The target is uridine kinase from Psychrobacillus.

Target sequence: MRILQNVIEEINQLEKIDRPYIIGMDGLSGSGKTTLSEKIKEELMNEGFQVIVIHIDHLIVERAKRYNTGHPEWYEYYALQWDVQCIKENLFKAVHQKSNHLYLPFYDFDKDQSYSQSINIGQCSIILIEGVFLQRNEWKSFFDFMIYLDCPRDMRNARVLQRDAYIGDMNERLKKYERRYWKGEEYYLLEVDPLKKSDIIIRNL

Starting minibinder: MSQKDKKWLTDMALEFIDDILYNPDFTEEEKGRKIAQIVKQVVKQLTPEEAEEFEKKALEKILKYLSQ

The predicted pose of the binder on its target:
């Protein structure tokens, strides 16, 4: 795809630094960013980069911190689903401070626990971060390059509903998605305006 | 944008404004910055008449908050 070549060319033109580049693959749920991030990783490795991919959805907090908190559900999703300050310190600041190891709060779905795991980044030249809400104010200044995958809302919502298919309680799922996930996504679009600040916007995949 | 979509957007934005105003985790400066940005982005998607109505409702919420 020609757009992937353009992305790789832009990354190759970044000024050299003495730490891994932090490259973001931002987009809302159901946009296809996971698949695209794997393709970008492969192309960057073909160019000689050592790439580590971090999926932000693997760094969520336990349920007690993101459900039934007394806050609105969209806020629980946008602001409380991740320990935003812990990730700022242990991922973003740690890379900028040239740490050889990251200690990140990985979530275990079976145990409903987050626990610190070490990632060796001593020989890494690119950290590719893929996820939602990457351009939140606490993180956005740490990225060296930002890719935004812009996908129409109807297509994203259909993909999410199909991915999480459970026919027996569709009405309850739709109400939860609206008050929690889709409201949280709309808040991000309105408050952050991520398309305006991205280096490349990819559309129509 | 359909009228249904505009109603959904403006209703949600007004809820965001309330939730921001009464969130103890934000400073007053943060509240102002977040609300100003939301209003700006919503207004871009509205006609001048729709924007005036939305801005009036947003201002009412802010004035109610400040009166407490």
């Amino acid at each position: 795809m020609r757009i992937l070549q353009n992305v790789i060319e832009e990354i190759n033109q970044l000024e050299k630094i003495d730490r891994p580049y932090i490259i973001g693959m931002d987009g809302l749920s159901g946009s296809g960013k996971t698949t695209l991030s794997e393709k970008i990783k492969e192309e960057l490795m073909n160019e000689g980069f050592q790439v580590i991919v971090i999926h932000i959805d693997h760094l969520i907090v336990e349920r007690a911190k993101r459900y039934n908190t007394g806050h609105p559900e969209w806020y629980e999703y946008y602001a409380l689903q991740w320990d935003v300050q812990c990730i700022k310190e242990n991922l973003f600041k740690a890379v900028h401070q040239k740490s050889n190891h990251l200690y990140l709060p990985f979530y275990d779905f079976d145990k409903d626990q987050s626990y610190s795991q070490s990632i060796n980044i001593g020989q890494c030249s690119i950290i590719l971060i893929e996820g939602v809400f990457l351009q939140r104010n606490e993180w956005k200044s740490f990225f060296d390059f930002m890719i935004y995958l812009d996908c129409p809302r109807d297509m994203r919502n259909a993909r999410v509903l199909q991915r999480d298919a459970y026919i027996g309680d569709m009405n309850e799922r739709l109400k939860k998605y609206e008050r929690r996930y889709w409201k949280g996504e709309e808040y991000y679009l309105l408050e952050v305006d991520p398309l305006k600040k991205s280096d490349i916007i990819i559309r129509n995949l | 944008m359909s009228q249904k979509d505009k109603k959904w957007l403006t209703d949600m934005a007004l809820e965001f404004i309330d939730d921001i105003l009464y969130n103890p985790d934000f400073t007053e400066e943060e509240k102002g910055r977040k609300i100003a940005q939301i209003v700006k982005q919503v207004v871009k998607q509205l006609t001048p008449e729709e924007a005036e109505e939305f801005e009036k409702k947003a201002l009412e919420k802010i004035l109610k908050y400040l009166s407490q």

All structures and binding effects here are model predictions, and experiments could show something different.

## Design 1: M12W

M12W is computed to be strongly unfavorable. In the starting binder, this first-helix methionine lies against target K183 and E186. The variant cannot be placed reliably, but a rigid indole is plausibly too bulky for that space.

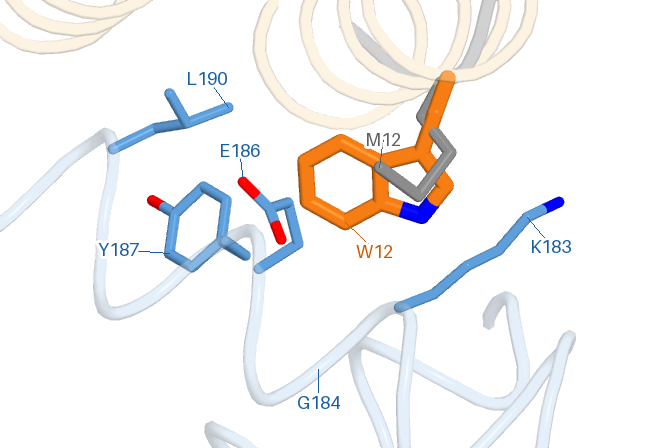
M12W overlaid on the earlier pose, with the old side chain gray, the new one orange, and target residues, including K183 and E186, blue. Each close-up shows one of several predicted models, with close polar atoms joined by dashes; the text goes by what most predictions agree on, which may be fewer bonds.

## Design 2: W8Y

For W8Y, the computed effect is also very unfavorable. W8, on the first helix, rests against target R153 and E186 and hydrogen-bonds to E178. No dependable complex emerges with tyrosine, which may be unable to match both the indole's broad face and its hydrogen-bond geometry.

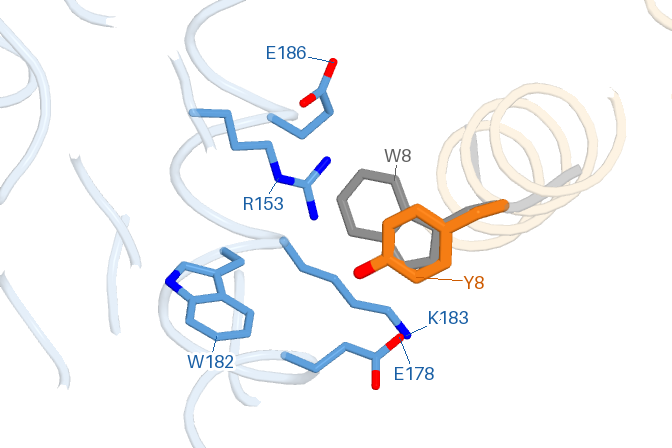
W8Y overlaid on the earlier pose, near target R153, E178 and E186.

## Design 3: E15M/F16Y/I38V

Together, E15M/F16Y/I38V are computed to be highly unfavorable. Binder E15 forms a salt bridge with target K183, while F16 and the second helix's I38 share target Y187 and L190. Methionine removes the charge, tyrosine adds a hydroxyl and valine shortens a hydrophobic contact. With the binding mode uncertain, any could be responsible.

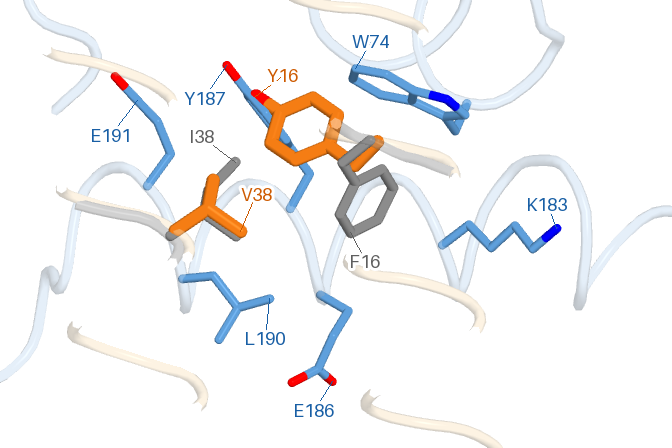
F16Y/I38V overlaid on the earlier pose, near target W74, Y187 and L190.

## Design 4: K34H/Q37Y

K34H/Q37Y is computed to be unfavorable by a wide margin. Both original residues reach from the second helix to target E191, the lysine through a salt bridge. The variant has no trustworthy placement, though a mostly neutral histidine would probably replace that charge pair poorly.

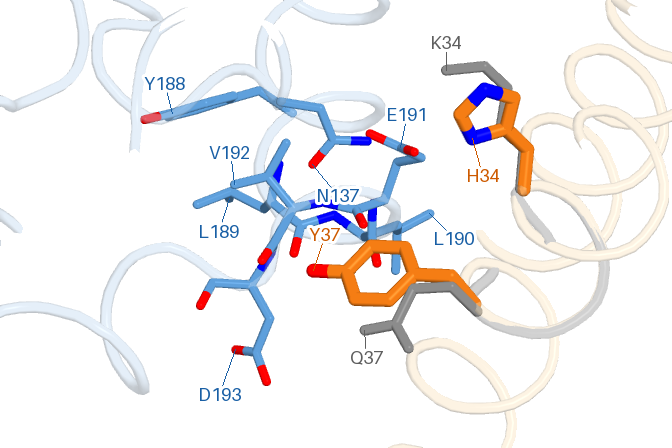
K34H/Q37Y overlaid on the earlier pose, around target L190, E191 and D193.

## Design 5: F16I/K34Q

The prediction for F16I/K34Q is strongly unfavorable. Binder F16 spans target W74, K183, Y187 and L190, a largely hydrophobic surface suited to an aromatic ring. This design gives up both that ring and the salt bridge to target E191, and its new contacts cannot be established.

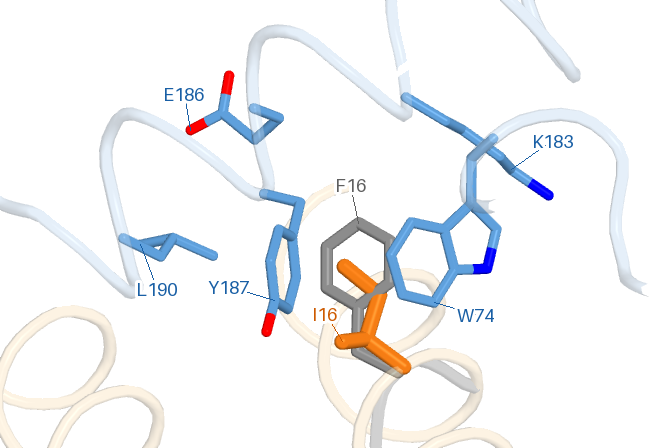
F16I overlaid on the earlier pose, among target W74, K183, Y187 and L190.

## Design 6: W8D/F16V/Q37N

W8D/F16V/Q37N comes out as very unfavorable in the calculation. Both interface aromatics of the first helix disappear, and the amide facing target E191 is shortened. No reliable complex results; lost packing and an aspartate near target E178 and E186 are both plausible causes.

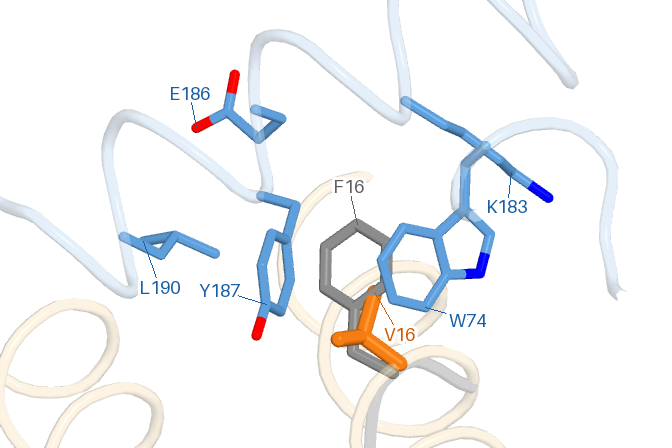
F16V overlaid on the earlier pose, beside target W74, Y187 and L190.

## Design 7: F26M

F26M alone is computed to be highly unfavorable, so the start remains the best design so far. F26, in the binder's loop, leans on target Y75. Where methionine would sit is unclear, but its flexible chain may substitute poorly for ring-to-ring contact.

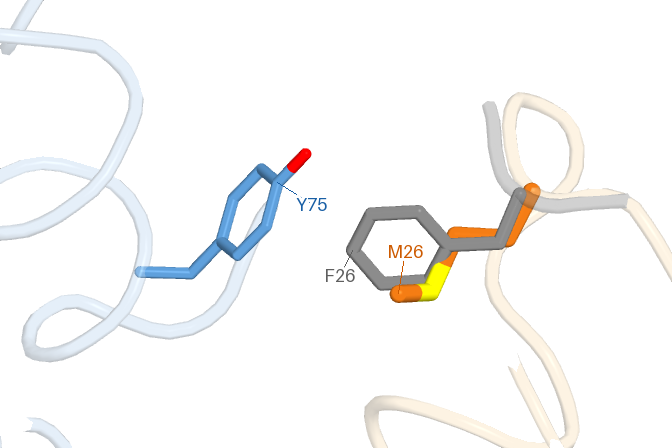
F26M overlaid on the earlier pose, next to target Y75.

## Design 8: D5Y/F26H

D5Y/F26H is computed to be favorable, and both edits are carried forward. On the first helix, D5 has no lasting contact, whereas Y5 grazes target R153. Binder H26 keeps a ring against target Y75, which may be why it is tolerated where methionine is not. Neither edit can be credited separately.

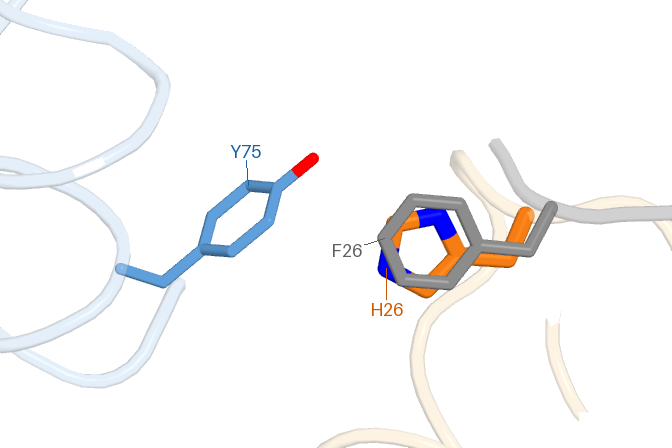
F26H beside target Y75.

## Design 9: Y5E/L9D/N23L

Against the new best design so far, Y5E/L9D/N23L is computed to be strongly unfavorable. Binder Y5 brushes target R153 and L9 covers L190, but neither acidic replacement holds a contact. The loop's new L23 does meet target Y75. The binder shifts, drawing its W8 off target E186 and bringing its K6 into a salt bridge there, close to the like-charged target R153. Putting a carboxylate opposite a leucine may contribute.

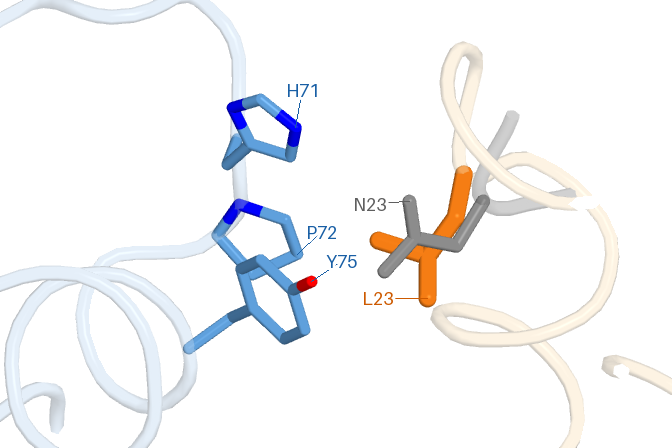
N23L with target H71, P72 and Y75.

## Design 10: M12K/D25V

With M12K/D25V, the computed result is very unfavorable. Binder D25 hydrogen-bonds from the loop to target H71 and Y75, which a valine side chain cannot do. Lysine would meanwhile put a positive charge beside target K183. Either could matter, as the complex is too uncertain to interpret.

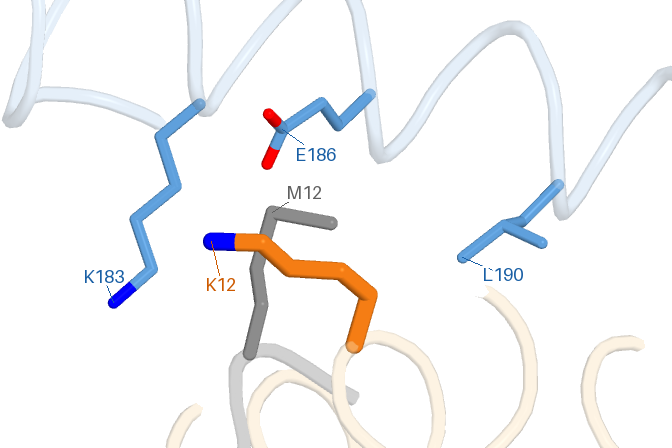
M12K with target K183, E186 and L190.

## Design 11: P24Q

P24Q is computed to be essentially neutral and is not kept. Neither proline nor glutamine at this loop position engages the target steadily, which fits the lack of effect.

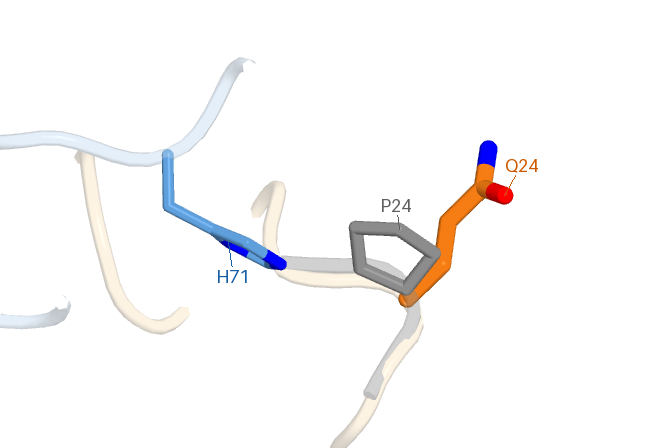
P24Q with target H71.

## Design 12: M12T

The computed effect of M12T is favorable, making this the best design so far. Threonine keeps methionine's contact with target K183 but releases E186. Binder Y5 now settles against target R153 and hydrogen-bonds to both R153 and E186. The smaller residue may let the helix seat better, consistent with tryptophan's poor showing here.

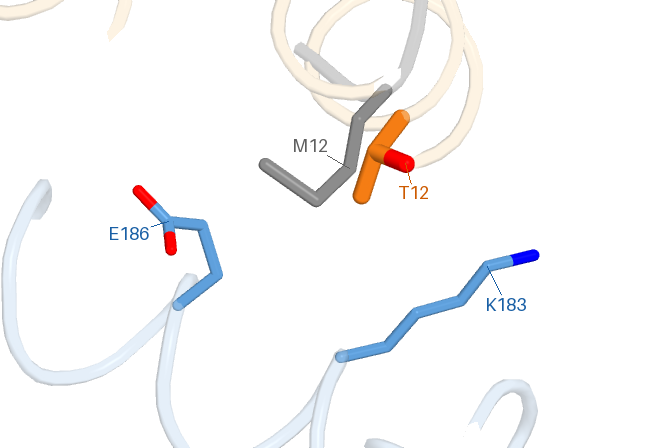
M12T beside target K183 and E186.

## Design 13: Y5K/D19G/H26F

Y5K/D19G/H26F is computed to be favorable, and all three edits are kept. K5 trades the tyrosine's hydrogen bonds for a glancing contact with target D154. On the first helix, D19 lies against target P72 and W74 and hydrogen-bonds to W74, while glycine only skims them. The restored F26 stays against target Y75, to which binder N23 gains a hydrogen bond. With so much given up, the contacts do not readily explain the gain.

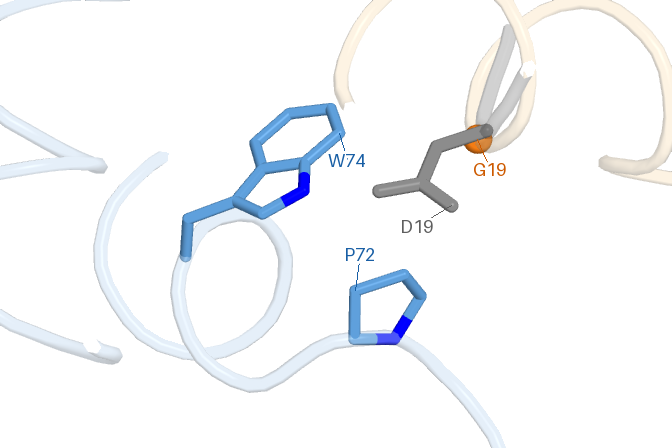
D19G beside target P72 and W74.

## Design 14: L9A/F16Y/Q45F

L9A/F16Y/Q45F gives a highly unfavorable prediction. Alanine loses leucine's hold on target E186 and L190, and F45, on the second helix, loses glutamine's faint contact with L190. Binder Y16 retains the ring's contacts and adds hydrogen bonds to the backbone of target K183 and Y187. Those bonds may not repay the lost packing or the cost of burying a hydroxyl.

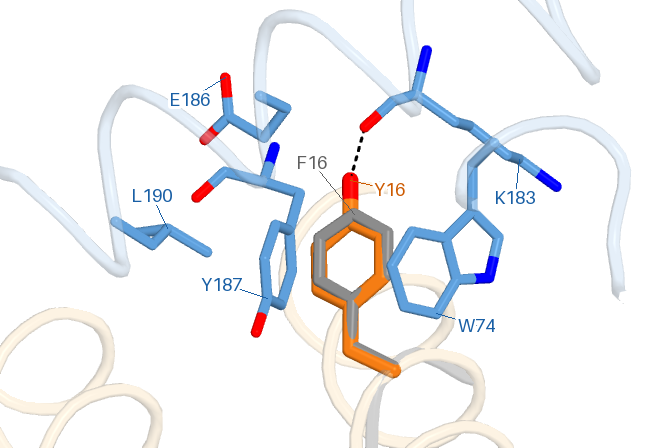
F16Y among target W74, K183, E186, Y187 and L190.

## Design 15: E15V/N23I/F26W

E15V/N23I/F26W is computed to be strongly unfavorable. The edits remove the side chains that form the salt bridge to target K183 and the hydrogen bond to target Y75, and they enlarge the ring facing Y75. No convincing placement is found, and the three effects cannot be separated.

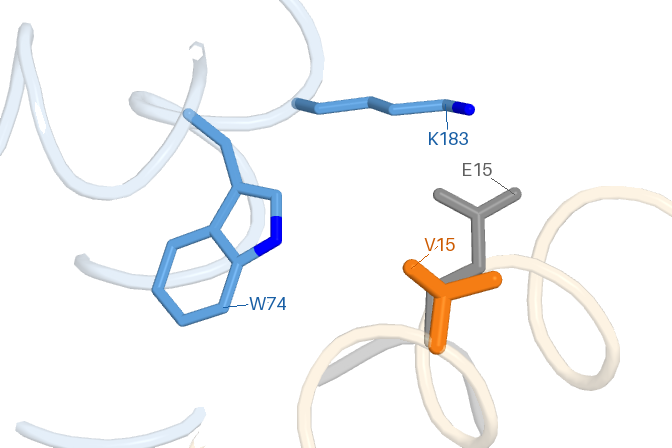
E15V overlaid on the earlier pose, near target W74 and K183.

## What the predictions favor

The best overall is design 13, which differs from the start by D5K/M12T/D19G and is computed to be far more favorable.

Its sequence: MSQKKKKWLTDTALEFIDGILYNPDFTEEEKGRKIAQIVKQVVKQLTPEEAEEFEKKALEKILKYLSQ

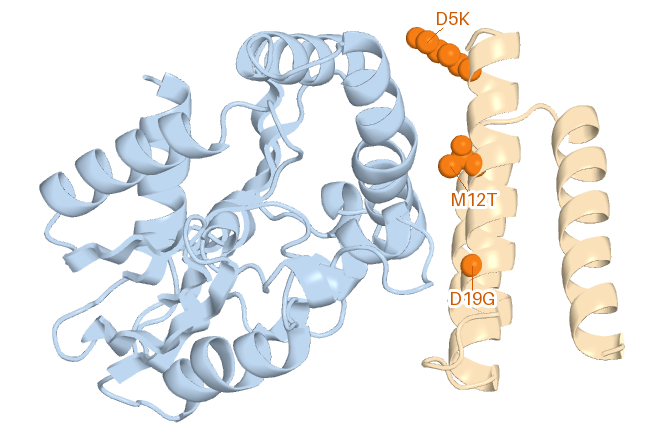
The final complex, with the target pale blue, the binder pale orange and side chains that differ from the start as orange spheres.

The predictions favor hydrophobic cover for target Y187 and L190, supplied by binder L9, F16, I20, I38 and V42, with W8 alongside hydrogen-bonding to target E178. Around this core, binder E15 and K34 pair with target K183 and E191, and binder Q37 and Q41 line the stretch from target L190 to D193. Target Y75 suits a modest ring at binder position 26, phenylalanine or histidine, and has a hydrogen-bond partner in binder N23. Position 12 does best with the small threonine.

The clearest things to avoid, each shown by a single edit, are tryptophan at 12, tyrosine at 8 and methionine at 26. Designs that replace L9 or F16, or remove either salt bridge, are also predicted to fare much worse, although those changes always come with other edits.